# Mutations in an antibody Fv against a HicA family toxin

The target was a type II toxin-antitoxin system HicA family toxin from Ignavibacteriota.

Target sequence: MSHRLSNVSLQVLRKYLQQCGCEYQRAKGGHEKWVKDGFTRPIVLQSHIDPVPERIVKQCLSLLGVSRKEFERALEEL

Starting Fv, with each chain numbered sequentially: VH: QVQLVQSGGGVVQPRRSLRLSCAASGFKFSHKYMHWVRQAPGKGLEWVAVISDDGSSTYYADSVKGRFTVSRDNSKNTLYLQMNSLRAEDTSVYYCARQWVDVDSGRKVSIFLDTWGQGTLVTVSS VL: QPVLTQPPSASGSPGQRVTISCSGSSSNIGSNSVNWYQQLPGTAPKLLIYSNNKRPSGVPDRFSGSKSGTSASLAISGLQSEDEAVYYCAALDSSLNDRIVFGGGTKLTVL

Predicted structure:
Amino acid sequence: MSHRLSNVSLQVLRKYLQQCGCEYQRAKGGHEKWVKDGFTRPIVLQSHIDPVPERIVKQCLSLLGVSRKEFERALEEL
Amino acid sequence: QVQLVQSGGGVVQPRRSLRLSCAASGFKFSHKYMHWVRQAPGKGLEWVAVISDDGSSTYYADSVKGRFTVSRDNSKNTLYLQMNSLRAEDTSVYYCARQWVDVDSGRKVSIFLDTWGQGTLVTVSS
Amino acid sequence: QPVLTQPPSASGSPGQRVTISCSGSSSNIGSNSVNWYQQLPGTAPKLLIYSNNKRPSGVPDRFSGSKSGTSASLAISGLQSEDEAVYYCAALDSSLNDRIVFGGGTKLTVL
């Protein structure tokens, strides 16, 4: 019950994105991109910001089509 | 089952051109960054170029910048290296290699070359 | 000219332990993971160690890697004749837009 969208670590989010079938891409300026077939735009993370801002986590879930409940359950297994 | 099979090498005169090919199988080629690495006879490995998964970004070693062009055709699962204005010092075995990412390696992701082609010899000789 | 520094050669007798050093800087080994490649005579390089100390499937556990500061080390225990190869260290270099840099290679001879 300690998992909240405002406290998701960068490493945990990366693992989740990879499990969902997203692929890592390098980007300039300390950024990284995560892409998947069907995304309207890439997920962009700043590789030096940890934990991930809540708005970015919400964007990831929206693009993936994953509910907050599904995500919180998945985090308990990471 | 993951394979990179290379072709297109040979002997060419200086200032001529040559195109190398690297055919990929056993993985989602269109999802992976790809690299070229070369090795002059009796020498060590030298990184040459990288291309992003969709081909939109490319980077080159200073020694080849402006002369070499890396490209890909994702519909054919094939990576290319166009080598123009060839010089004697370009004589090398050229390897294509697939980039892999380890996300479980600490604060930064870890990037390495997990699969290599068999190599293609290019000899630039007058 | 290689960015990372390795001894040009190393040797050991069968069954012994040998180490191969790799020295870099804060922009490569100090900031990024180290990988090791094995090149057997007449063949392409093969990934041996990634992410400093991890082994791909099929690489025996007698190969191990470590990193401290701006230096890395490959250790081979229980040395066997088939370990005779050239070993390269590699890392991304942040000062070079994260391009891959290699060591000059260490030729390992099994006596």

Every structure and binding outcome described here was predicted by computation, not measured.

1. Heavy-chain Y33R replaced a CDR-H1 tyrosine that lay against target Gln25 and hydrogen-bonded to the backbone of target Arg26. Computed binding went down, and the starting sequence remained the working design. The variant could not be placed reliably on the target, perhaps because it traded a well-seated ring for a positive charge beside Arg26.

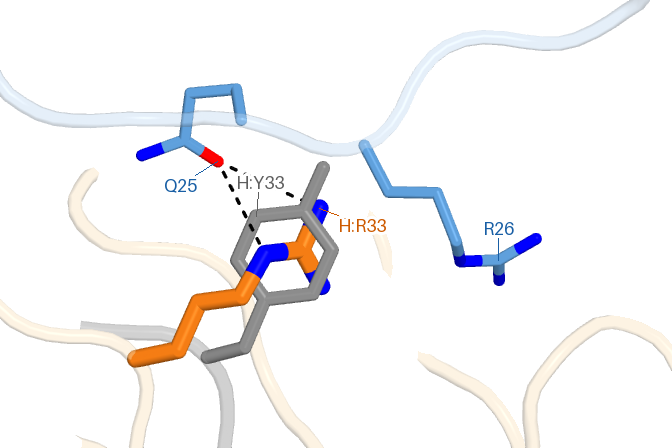
Heavy-chain Y33R with target Gln25 and Arg26, showing the old side chain in gray, the new one in orange and target residues in blue. In every panel, a dashed line is a polar contact in that particular model; the discussion ignores those that don't recur across predictions.

2. Heavy-chain K108Y changed a CDR-H3 lysine that only grazed target Arg14. The mutation was expected to hurt and was dropped. No dependable model of the complex emerged, and so faint an original contact does not explain why.

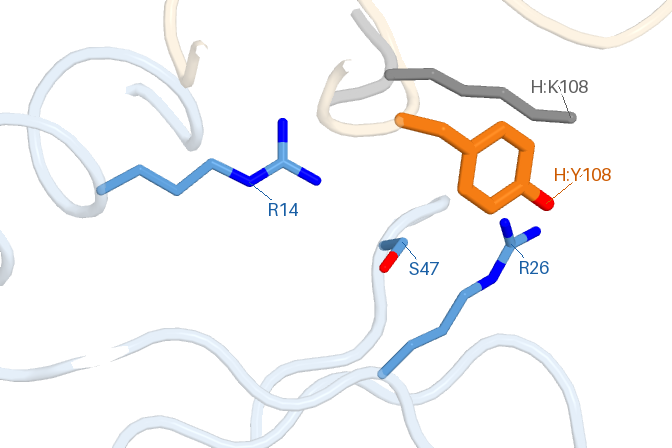
Heavy-chain K108Y with target Arg14, Arg26 and Ser47.

3. In CDR-L3, light-chain D98P replaced an aspartate resting against target Arg26. Computed binding fell, so the aspartate stayed. The variant's position on the target was uncertain. Proline removes both the negative charge and the backbone NH while stiffening the loop, any of which might have mattered.

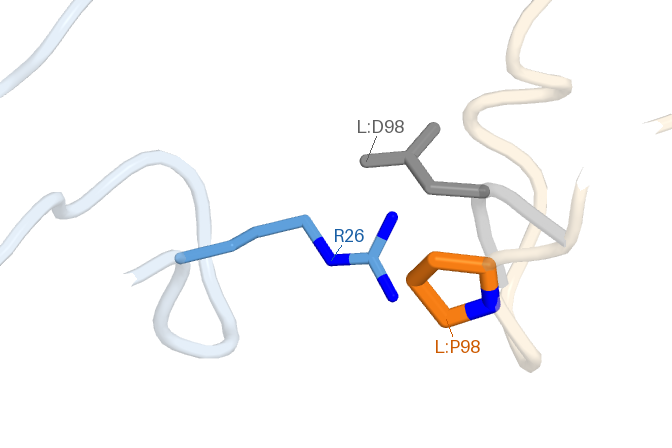
Light-chain D98P with target Arg26.

4. Heavy-chain Y59H altered a CDR-H2 tyrosine with no consistent target contact. Computed binding was about level, and the working design was unchanged. Histidine made no lasting contact either, suggesting that both rings lay outside the main interface.

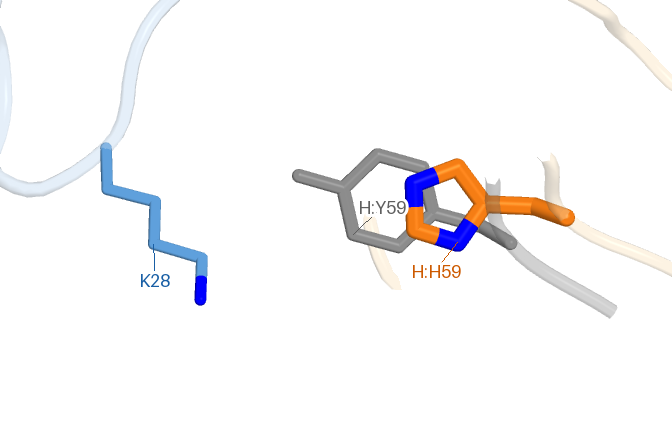
Heavy-chain Y59H with target Lys28.

5. Heavy-chain H31V replaced a CDR-H1 histidine that packed against target Glu23. It was expected to make little difference and was not kept. Valine packed against the same glutamate, so this contact apparently did not require a ring.

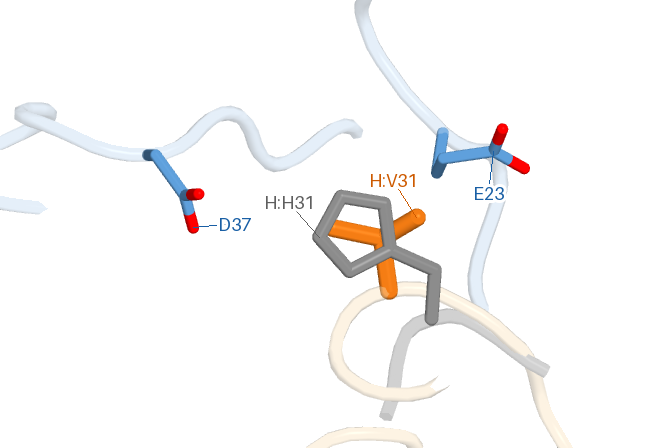
Heavy-chain H31V with target Glu23 and Asp37.

6. Heavy-chain I111R changed a CDR-H3 isoleucine that brushed target Tyr24 and Arg26. This was expected to hurt, and isoleucine was retained. The prediction gave no trustworthy binding arrangement. A long, positive side chain was probably a poor neighbor for Arg26.

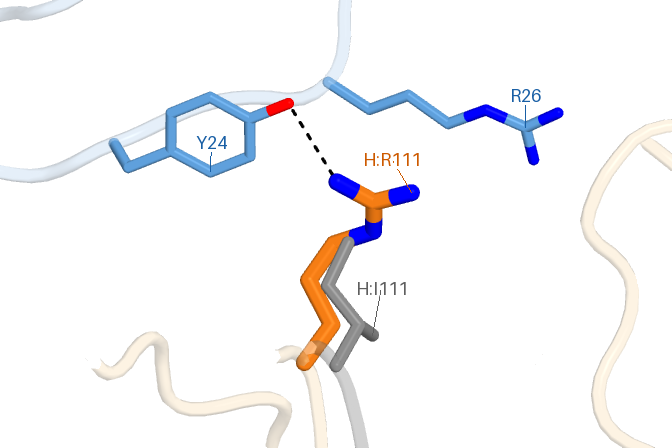
Heavy-chain I111R with target Tyr24 and Arg26.

7. Heavy-chain H31R put arginine in place of the histidine lying against target Glu23. Computed binding hardly moved, and the variant was set aside. Arginine preserved that packing and added a salt bridge to target Asp37. If the pair was exposed, the cost of shedding water may have canceled its attraction.

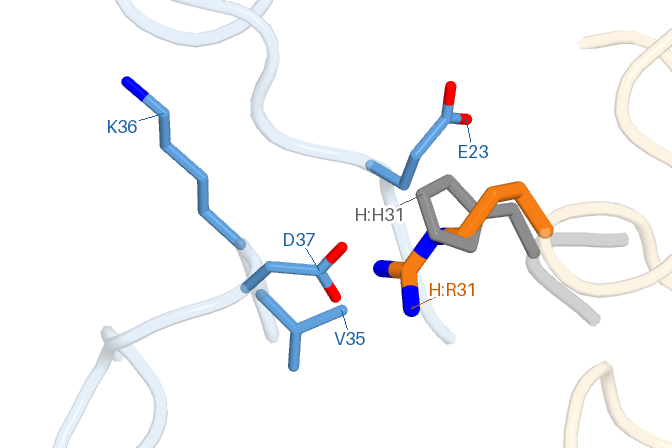
Heavy-chain H31R with target Glu23, Val35, Lys36 and Asp37.

8. Heavy-chain H31Y exchanged the same histidine, next to target Glu23, for a larger ring. Computed binding stayed much the same, so histidine remained. Tyrosine packed against target Lys36 and Asp37 instead, and the backbone of heavy-chain Gly106 gained a hydrogen bond to target Arg14. With three quite different replacements giving similar results, position 31 looked tolerant in this background.

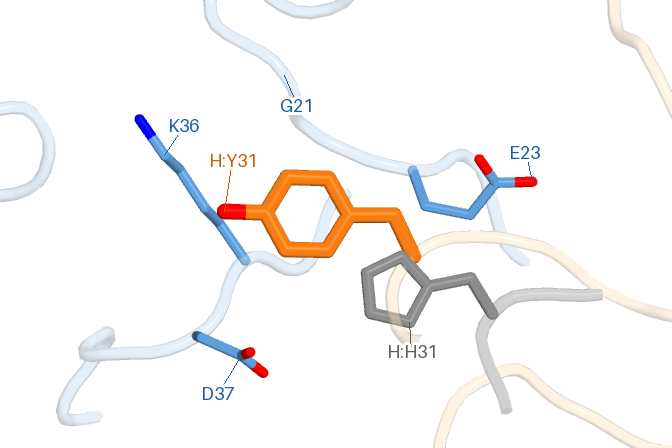
Heavy-chain H31Y with target Gly21, Glu23, Lys36 and Asp37.

9. Heavy-chain D53S shortened a CDR-H2 aspartate that both hydrogen-bonded to and packed against target Gln25. Computed binding went up, and the variant became the working design. Serine kept the hydrogen bond without the packing, while the backbone of light-chain Asn97 gained a hydrogen bond to target Arg26. Glutamine needs no countercharge, so a neutral hydroxyl may have satisfied it at a lower desolvation cost.

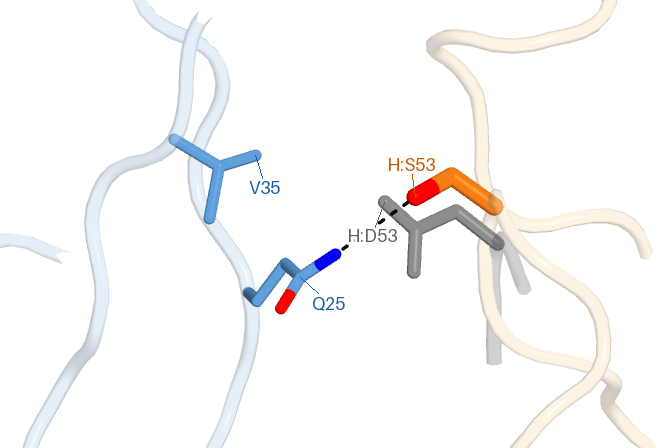
Heavy-chain D53S with target Gln25 and Val35.

10. At the base of CDR-H3, heavy-chain Q99E replaced a glutamine that had no persistent contact with the target. The mutation was expected to help and was carried forward. Glutamate formed a salt bridge with target Arg26, the likeliest source of the gain, since it added a complementary charge with little change in shape. Elsewhere, heavy-chain Lys28 gained a salt bridge to target Asp37, and heavy-chain His31 hydrogen-bonded to target Glu23 and, through its backbone, to target Gln25. Heavy-chain Val103 lost its packing against target Lys15 and Gln18, and the new light-chain Asn97 bond disappeared.

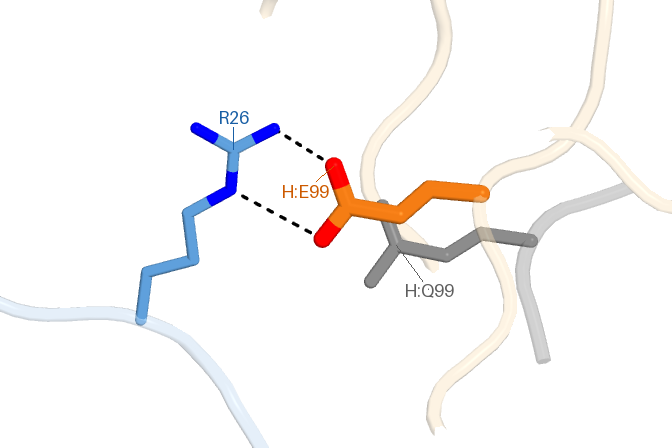
Heavy-chain Q99E with target Arg26.

11. Heavy-chain S30Y enlarged a CDR-H1 serine that made no regular target contact. Computed binding rose, and the mutation joined D53S and Q99E in the working design. Tyrosine packed against target Asp37 and hydrogen-bonded to it. The ring probably spanned a gap that serine was too short to cross.

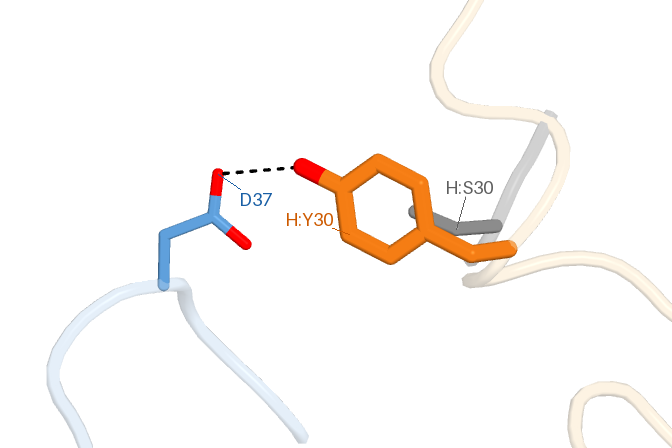
Heavy-chain S30Y with target Asp37.

12. Heavy-chain K32Y replaced the CDR-H1 lysine that formed a salt bridge with target Glu23. Computed binding dropped sharply, and the variant was discarded. Tyrosine scarcely reached Glu23, and neighboring heavy-chain His31 lost its hydrogen bonds to target Glu23 and Gln25 and its packing against target Val35. Heavy-chain Val103 regained contact with target Lys15. The mutation seems to have both removed a charge pair and unsettled the loop around it.

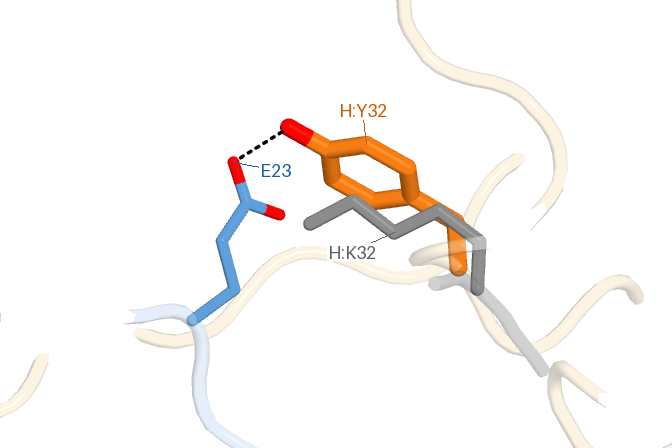
Heavy-chain K32Y with target Glu23.

13. Light-chain D98E lengthened the aspartate whose backbone by now hydrogen-bonded to target Arg26. No real change in binding was expected, and the mutation was not adopted. Glutamate kept the same bond. Unlike proline, it preserved both the charge and an ordinary backbone, which may explain why it was tolerated.

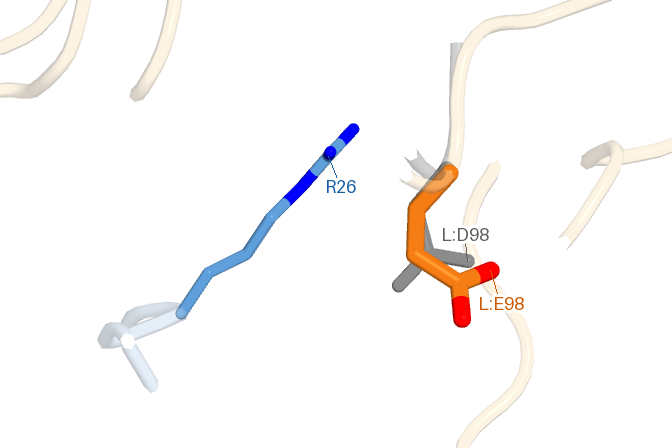
Light-chain D98E with target Arg26.

14. Heavy-chain I111L swapped the isoleucine, which now packed against target Arg26, for its isomer. Computed binding held roughly steady, leaving the working design as it was. Leucine packed against both target Tyr24 and Arg26, and heavy-chain Val103 picked up contact with target Lys15. Either aliphatic side chain appeared to suit a site where arginine had fared poorly.

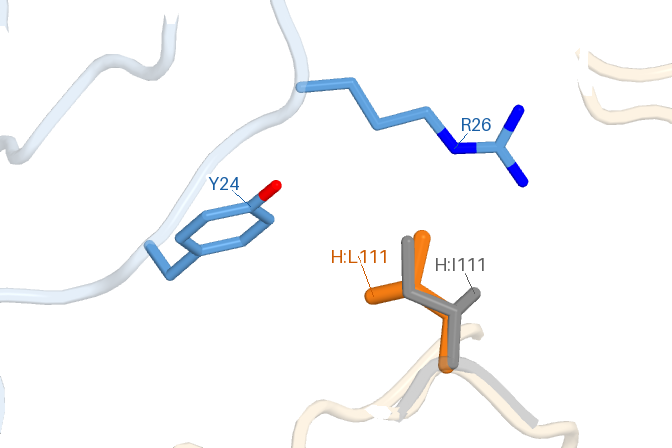
Heavy-chain I111L with target Tyr24 and Arg26.

15. Heavy-chain V101N replaced a CDR-H3 valine lying against target Tyr24. It was expected to help and entered the working design. Asparagine still packed against Tyr24, while heavy-chain Ile111 lost its packing against target Arg26. These contacts do not account for the improvement, though an effect on the loop's conformation is possible.

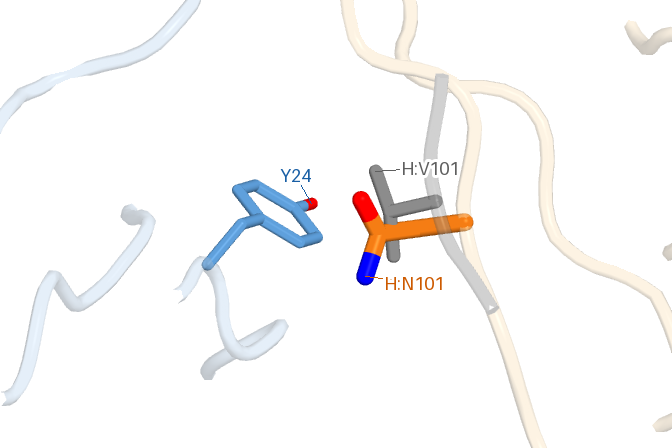
Heavy-chain V101N with target Tyr24.

16. Heavy-chain K32V put a short, branched side chain in place of the lysine paired with target Glu23. Computed binding declined, so lysine was kept. Valine made only glancing contact with target Gln25, and heavy-chain Tyr59 gained packing and a hydrogen bond with target Lys28. Both replacements at position 32 removed the salt bridge and were expected to hurt, pointing to the positive charge as the important feature.

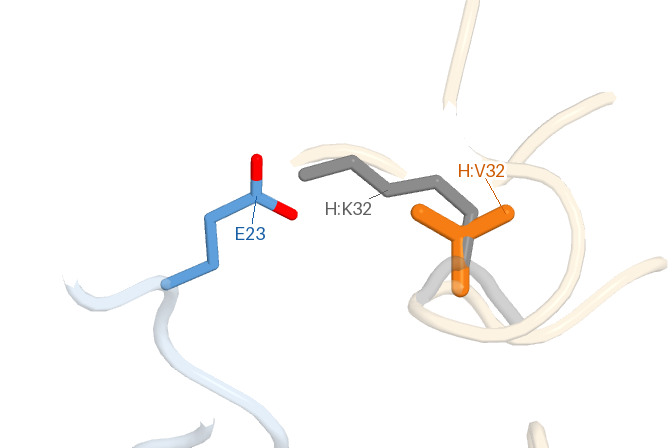
Heavy-chain K32V with target Glu23.

The best design carried heavy-chain S30Y, D53S, Q99E and V101N, with the light chain unchanged. Its computed binding was far above that of the starting Fv, and its interface was predicted with confidence.

Final design: VH: QVQLVQSGGGVVQPRRSLRLSCAASGFKFYHKYMHWVRQAPGKGLEWVAVISSDGSSTYYADSVKGRFTVSRDNSKNTLYLQMNSLRAEDTSVYYCAREWNDVDSGRKVSIFLDTWGQGTLVTVSS VL: QPVLTQPPSASGSPGQRVTISCSGSSSNIGSNSVNWYQQLPGTAPKLLIYSNNKRPSGVPDRFSGSKSGTSASLAISGLQSEDEAVYYCAALDSSLNDRIVFGGGTKLTVL

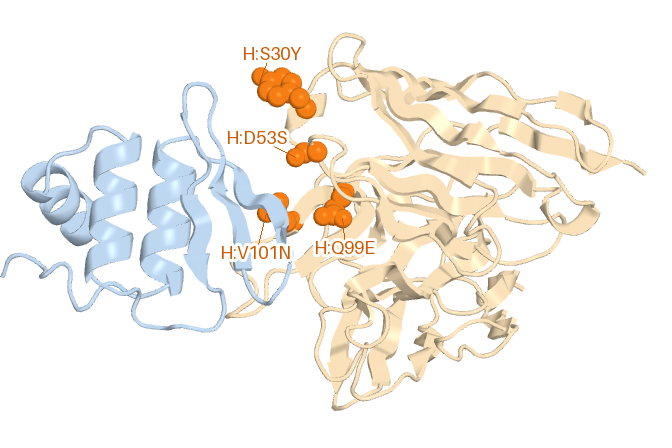
The whole final complex, with the target in pale blue, the Fv in pale orange and side chains that differ from the start as orange spheres.

The predictions favored a binder that read the target's Glu23 to Arg26 strand with matching chemistry. On the heavy chain, that meant lysine at 32 for target Glu23, glutamate at 99 for target Arg26, and a small neutral hydrogen-bonding residue at 53 for target Gln25. Heavy-chain Tyr33 packed against target Arg26 and bonded to its backbone, while light-chain position 98 reached that arginine through its own backbone and accepted either acidic residue.

On one flank, the models favored tyrosine at heavy-chain 30, which engaged target Asp37 alongside heavy-chain Lys28 and His31. On the other, heavy-chain Asn101, preferred over valine, packed against target Tyr24. Heavy-chain Val103 and Val109 together covered target Tyr24, Trp34 and Arg14, and the backbones of heavy-chain Gly106 and Arg107 bonded to Arg14, although none of these four positions was varied.

The predictions argued against removing the charge at heavy-chain 32, placing arginine near target Arg26 at heavy-chain 33 or 111, and introducing tyrosine at heavy-chain 108 or proline at light-chain 98. Extra contacts alone, such as the salt bridge from arginine at heavy-chain 31, did not necessarily raise computed binding.